The target was an ImmA/IrrE family metallo-endopeptidase from Streptococcus.

Target sequence: MLNDKIQELLNKYNVFLYFFDDHILQRDGFYIPSIKTIFINNKLNEDEQFRVILHELGHLKHLSYNHINLIVKHENEANRFMIRKLIEEQLRIQDEGNFNWLLFAKQHHLNTICDETMIQEEYKKLISRE

Starting minibinder: SLEAALELMERIFAAAKKKAKDPEKLEQIQDKARPTFIKILQVWGEIIDASKSGEDKEELRQELENLVDEMQEYDEEIEELANQ

All structures and effects on binding described here were computed, and none was measured in an experiment.

## Glu65Val and Asp75Tyr

In the starting design, the first reference, binder Glu65 packed against target Leu25 and formed a salt bridge with Arg27. Binder Asp75 lay against target Pro33 and hydrogen-bonded to Ser34. Mutating both was predicted to weaken binding sharply. No reliable binding mode emerged, perhaps because two polar anchors disappeared at once.

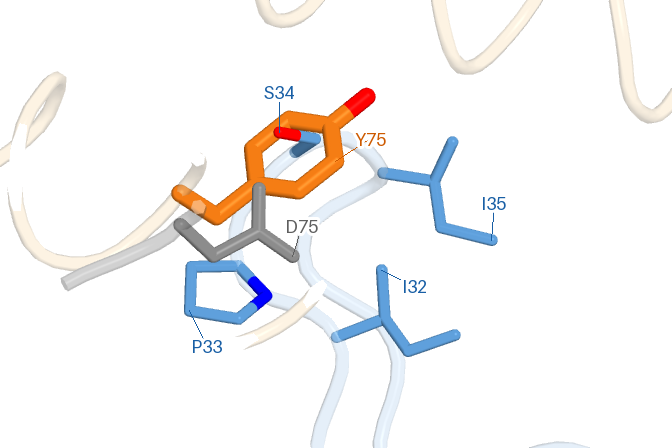
Asp75Tyr overlaid on the reference pose near target Ile32 to Ile35, with the old side chain gray, the new one orange and the target blue. Dashes in these pictures mark polar contacts in a single prediction; the text counts only contacts that most of the models share.

## Met9Asn and Ser51Asn

Binder Met9 touched target Ser34 and Ile35, while binder Ser51 hydrogen-bonded to target His23. Predicted affinity fell, and the variant could not be placed with confidence. Asparagine may be a poor partner for the greasy Ile35, but either mutation could have been responsible.

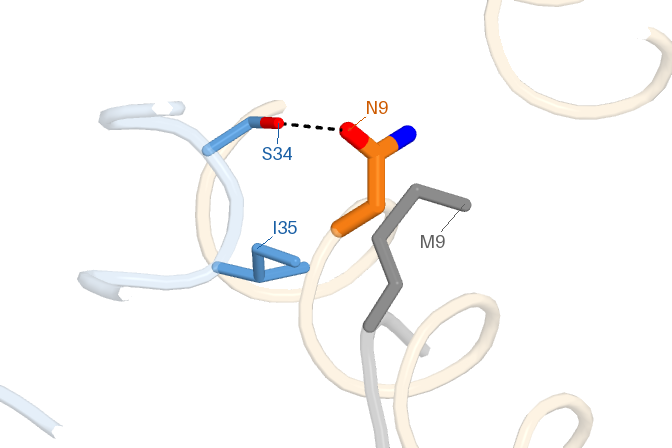
Met9Asn beside target Ser34 and Ile35.

## Ile12Thr

Ile12, on the binder's first helix, rested against target Ser34, Ile35 and Lys36. Threonine was predicted to strengthen binding, and this variant became the reference. Thr12 gave up Ile35 and Lys36 but hydrogen-bonded to the Ser34 backbone. A small hydroxyl-bearing residue probably suits this loop because it satisfies a backbone group that isoleucine can only cover.

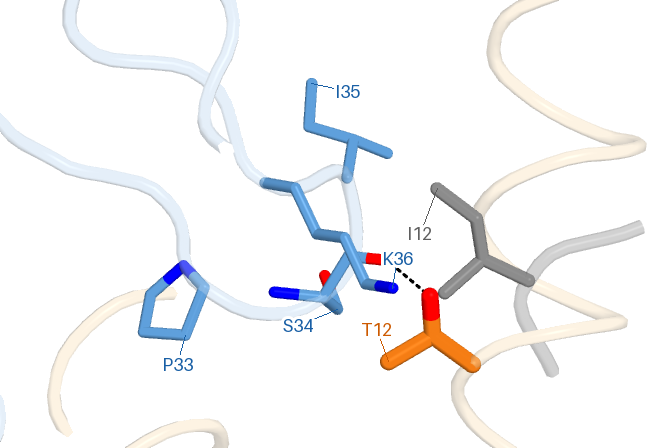
Ile12Thr beside target Pro33, Ser34, Ile35 and Lys36.

## Gln72Glu and Glu80Pro

Binder Gln72 hydrogen-bonded to the backbone of target Tyr31, whereas Glu80 had no lasting contact. The pair was predicted to weaken binding. Glu72 traded the backbone bond for a salt bridge with target Arg27, and Pro80 made no stable contact. That trade may have been poor, or proline may have strained the third helix.

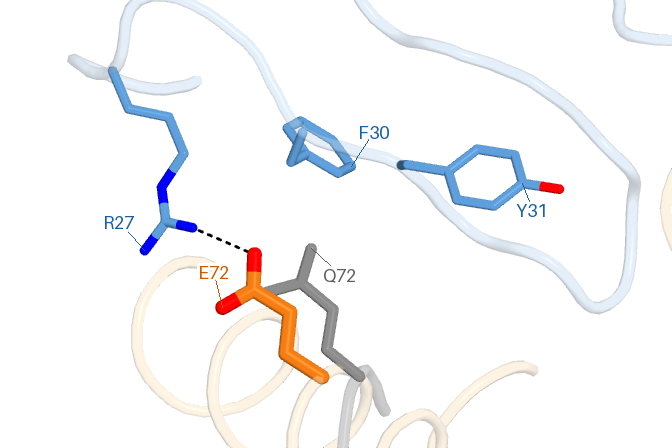
Gln72Glu near target Arg27, Phe30 and Tyr31.

## Thr12Leu and Val68Tyr

Binder Thr12 held the target's Ser34 backbone, and binder Val68 sat against target Phe30. Predicted affinity fell steeply, with no dependable pose. Leucine cannot make the hydroxyl's bond and tyrosine may be too bulky, though their effects were not separated.

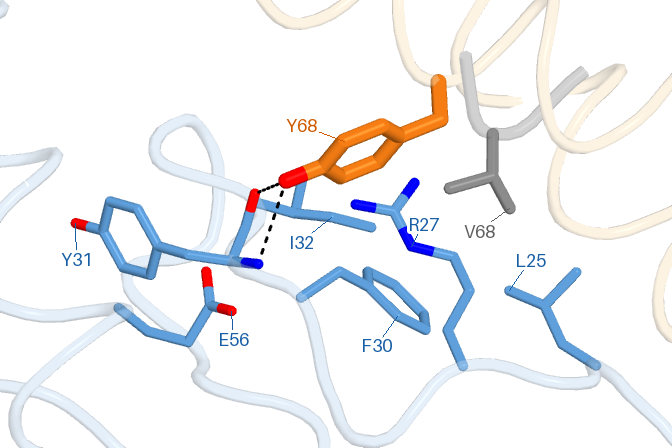
Val68Tyr among target Leu25, Arg27, Phe30, Tyr31, Ile32 and Glu56.

## Ala5Phe and Arg61Gln

Binder Ala5 only grazed target Ile35. Binder Arg61 touched target Ile24 and Gln26 and hydrogen-bonded to the His23 backbone. Predicted affinity rose, and both mutations were carried forward. Phe5 reached across target Tyr18, Ile35 and Phe39, while Gln61 kept only the backbone bond. Covering that hydrophobic patch is a plausible explanation, although Gln61 may also have contributed.

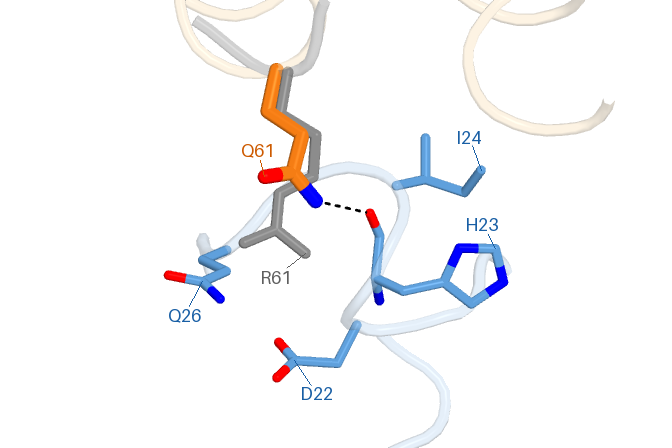
Arg61Gln near target Asp22, His23, Ile24 and Gln26.

## Leu8Ile and Val68Ile

Binder Leu8 packed against target Phe16 and Ile35, and binder Val68 against target Phe30. The double mutation was predicted to strengthen binding and gave the next reference. Both isoleucines kept the same partners, so the contacts did not explain the gain. A subtly closer fit is possible.

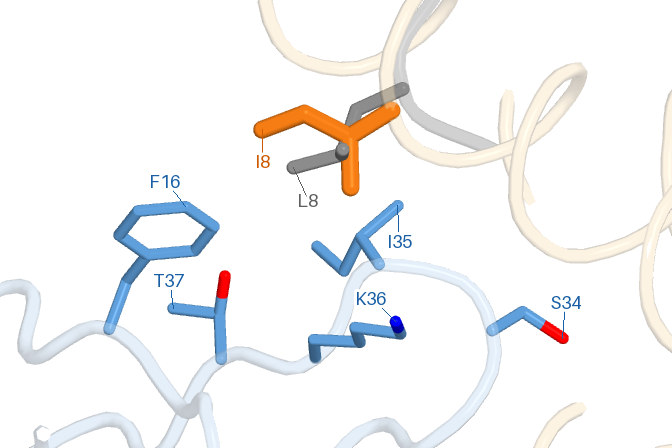
Leu8Ile near target Phe16, Ser34, Ile35, Lys36 and Thr37.

## Ser51Asn and Asp75Thr

Binder Ser51 hydrogen-bonded to target His23. Binder Asp75 touched target Pro33 and bonded to both the backbone and side chain of Ser34. This variant was predicted to weaken binding greatly and had no credible pose. Threonine may be unable to replace the carboxylate, but Asn51 had now appeared in two weaker variants and was also suspect.

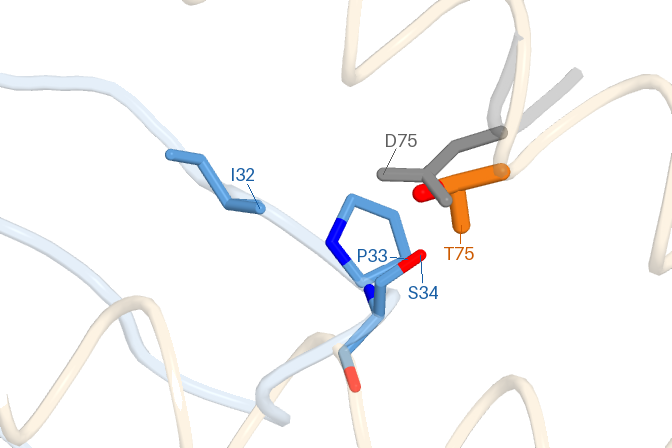
Asp75Thr overlaid on the reference pose near target Ile32, Pro33 and Ser34.

## Thr12Gln and Asp75Tyr

Binder Thr12 and Asp75 both hydrogen-bonded to target Ser34, from different helices. With both replaced, predicted affinity fell sharply. Neither new residue held a lasting contact, the binder shifted, and its Gln72 lost the bond to target Tyr31. This suggests that the grip on Ser34 helped position the whole binder.

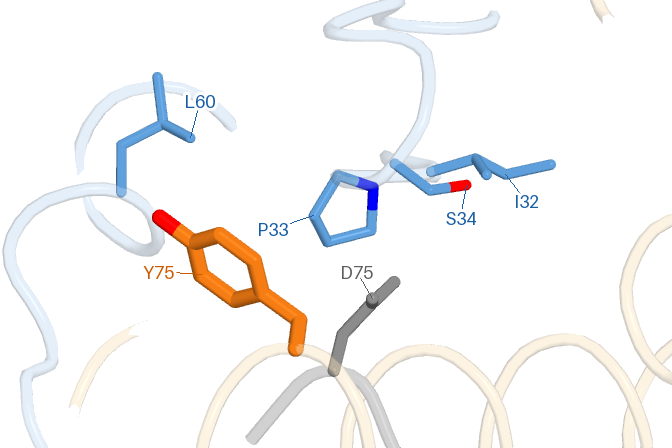
Asp75Tyr near target Ile32, Pro33, Ser34 and Leu60.

## Phe5Leu and Leu64Ala

Binder Phe5 covered target Tyr18, Ile35, Thr37 and Phe39, and binder Leu64 lay against target Leu25. Shrinking both was predicted to weaken binding. Leu5 hardly reached Ile35, Ala64 hardly reached Leu25, and in the shifted pose binder Trp44 lost target Phe39. The smaller residues probably buried too little hydrophobic surface.

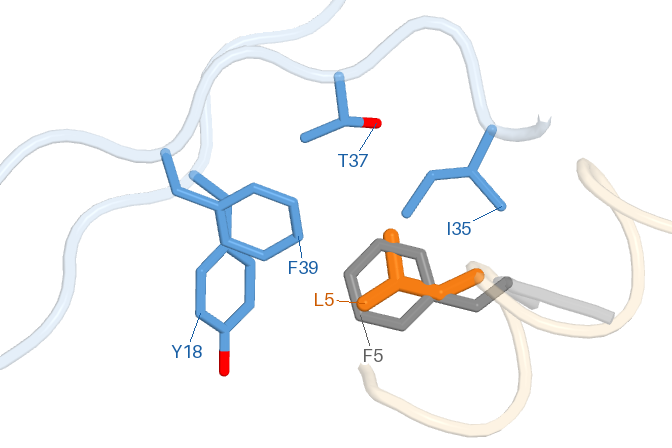
Phe5Leu beside target Tyr18, Ile35, Thr37 and Phe39.

## Phe37Val and Glu65Asp

Phe37, on the binder's second helix, contacted target Ile35. Binder Glu65 touched target Leu25 and paired with Arg27. A large fall in predicted affinity followed, and no trustworthy complex formed. Valine may have left a cavity near Ile35, or the shorter aspartate may have fitted poorly beside Leu25.

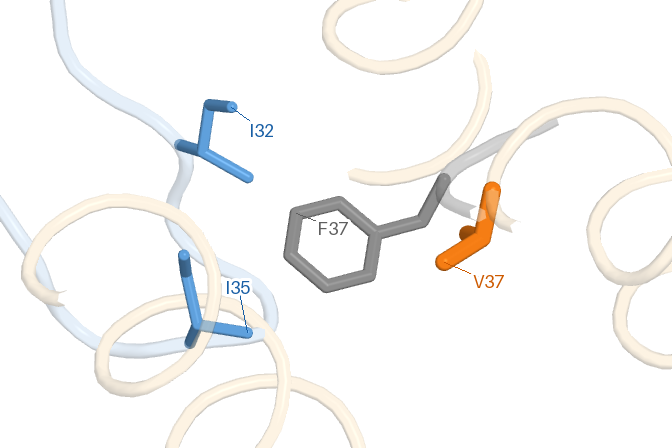
Phe37Val overlaid on the reference pose near target Ile32 and Ile35.

## Lys57Val

Lys57, in a binder loop, leaned on target His23. Valine left predicted affinity about the same, and the reference stayed. Val57 only brushed His23, and binder Ser51 lost its hydrogen bond to that residue, so these contacts apparently contributed little.

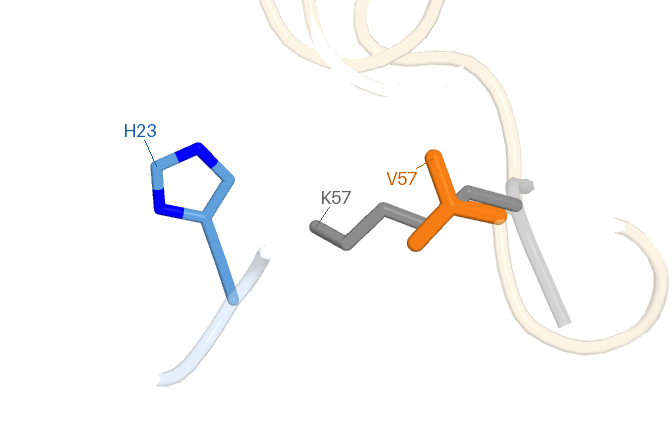
Lys57Val beside target His23.

## Met9Leu and Asp75Leu

Binder Met9 packed against target Ile35, while binder Asp75 held target Pro33 and Ser34. The two leucines were predicted to weaken binding severely. The binder adopted a different pose, with Leu9 against target Ile32 and Leu75 scarcely touching Ser34. Leucine's inability to accept hydrogen bonds from Ser34 is a likely cause, though Leu9 was never tested alone.

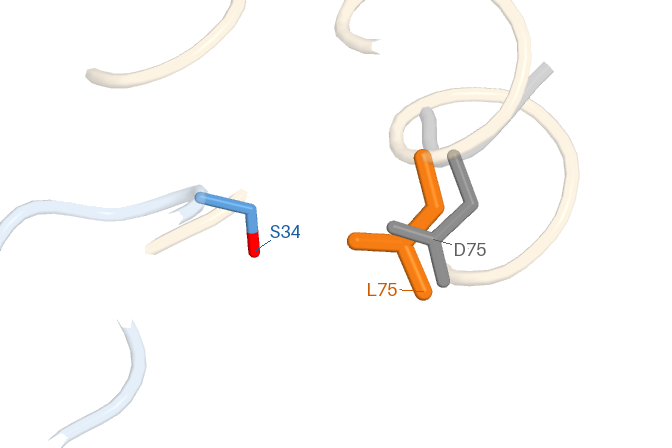
Asp75Leu near target Ser34, with the old binder overlaid on the new pose.

## Ile47Val

Binder Ile47 rested on target Ile24. Predicted affinity was essentially unchanged by valine, which was not adopted here. Val47 still reached Ile24, so the missing methyl group seemed dispensable. Binder Trp44 gained target Leu25, and binder Lys57 and Gln61 gained bonds to the target backbone, without a net benefit.

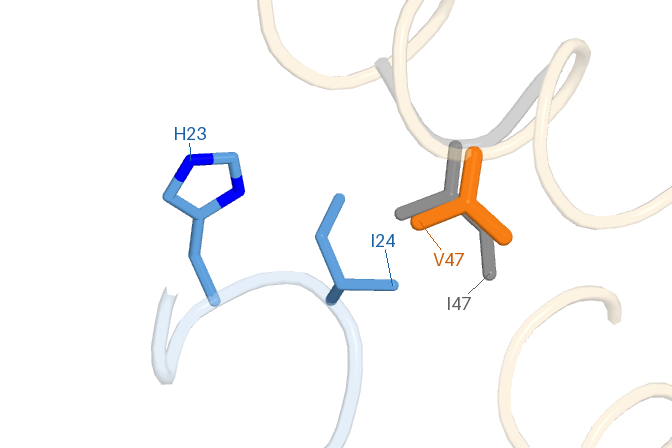
Ile47Val beside target His23 and Ile24.

## Ile48Thr

Binder Ile48 made only marginal contact with target Ile24. Threonine was predicted to weaken binding. Thr48 had no persistent target contact, and the binder docked differently. So faint a contact hardly explains this, but isoleucine may have supported the binder's own helix packing.

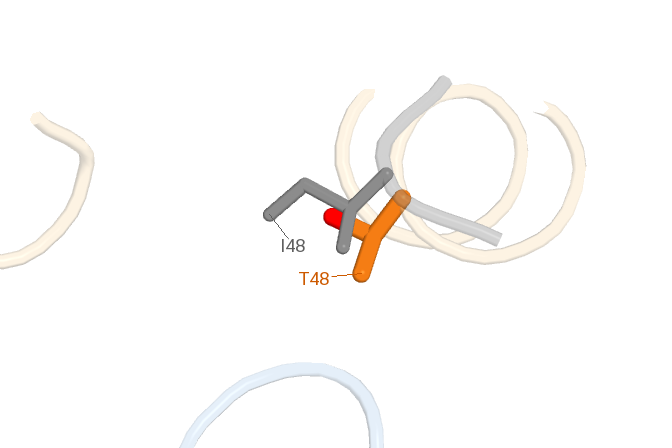
Ile48Thr with the old binder overlaid on the new pose and no target residue close enough to draw.

## Glu7Pro, Ile47Val and Asp75Glu

Binder Glu7 had no regular target contact, Ile47 touched target Ile24, and Asp75 held target Pro33 and Ser34. Predicted affinity rose, making this triple variant the reference. Glu75 kept both Ser34 hydrogen bonds and also reached target Ile32. Pro7 stayed off the target and Val47 stayed on Ile24.

Elsewhere, binder Leu2, Phe37 and Trp44 gained target Tyr18, Ile32 and Leu25, respectively, while binder Ile8 lost target Phe16. Since Val47 alone had been neutral, the longer acid is an appealing explanation, but Pro7 or the combination could also have mattered.

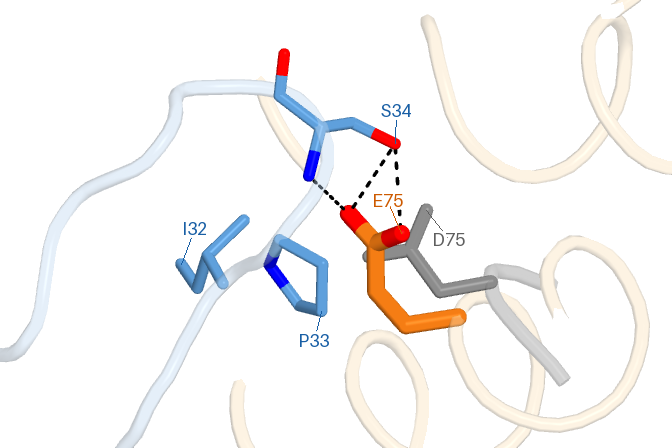
Asp75Glu beside target Ile32, Pro33 and Ser34.

## Ile8Gln, Glu65Ile and Glu79Ser

Binder Ile8 touched target Ile35, binder Glu65 engaged target Leu25 and Arg27, and binder Glu79 touched target Leu63. Predicted affinity held roughly level, so the reference was retained. Gln8 and Ile65 still packed against Ile35 and Leu25, while Ser79 nearly lost Leu63. Position 65's salt bridge vanished, suggesting it was dispensable, unless the other mutations compensated.

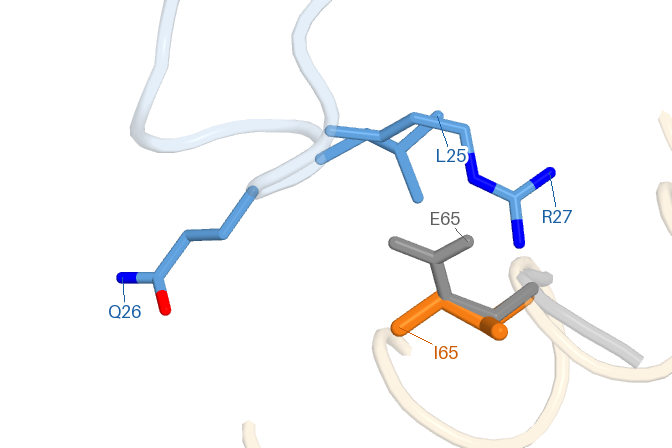
Glu65Ile beside target Leu25, Gln26 and Arg27.

## What the target wants from a binder

The best design carried Ala5Phe, Glu7Pro, Leu8Ile, Ile12Thr, Ile47Val, Arg61Gln, Val68Ile and Asp75Glu. It had a confidently modelled interface and was predicted to bind far more strongly than the start.

Final minibinder: SLEAFLPIMERTFAAAKKKAKDPEKLEQIQDKARPTFIKILQVWGEVIDASKSGEDKEELQQELENLIDEMQEYEEEIEELANQ

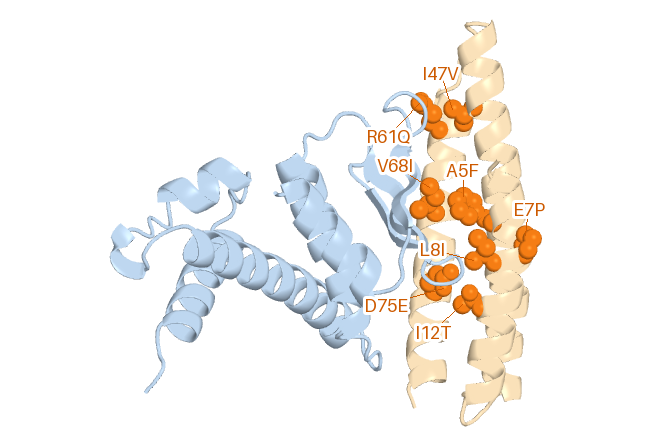
The final complex, with the target pale blue, the binder pale orange and the mutated side chains as orange spheres.

The predictions favored polar partners for target Ser34: threonine at binder position 12 and an acid at 75, with glutamate in the best design. Every variant that put tyrosine, threonine or leucine at 75 had much lower predicted affinity, although each carried a second mutation.

Around that anchor, they favored hydrophobic cover. Binder Phe5 spanned target Tyr18, Ile35 and Phe39, with binder Met9 and Phe37 also on Ile35. Binder Trp44, never mutated, lay across target Phe20, Ile24, Leu25, Phe30 and Phe39, supported by aliphatic residues at 47, 64 and 68. Binder positions 8, 57 and 79 looked more tolerant, as did 65 when it kept packing against Leu25.

The predictions argued against threonine at binder position 48. On the less certain evidence of paired mutations, they also disfavored shrinking positions 5, 37 or 64, larger residues at 12, tyrosine at 68, asparagine at 9 or 51, and Glu72 combined with Pro80.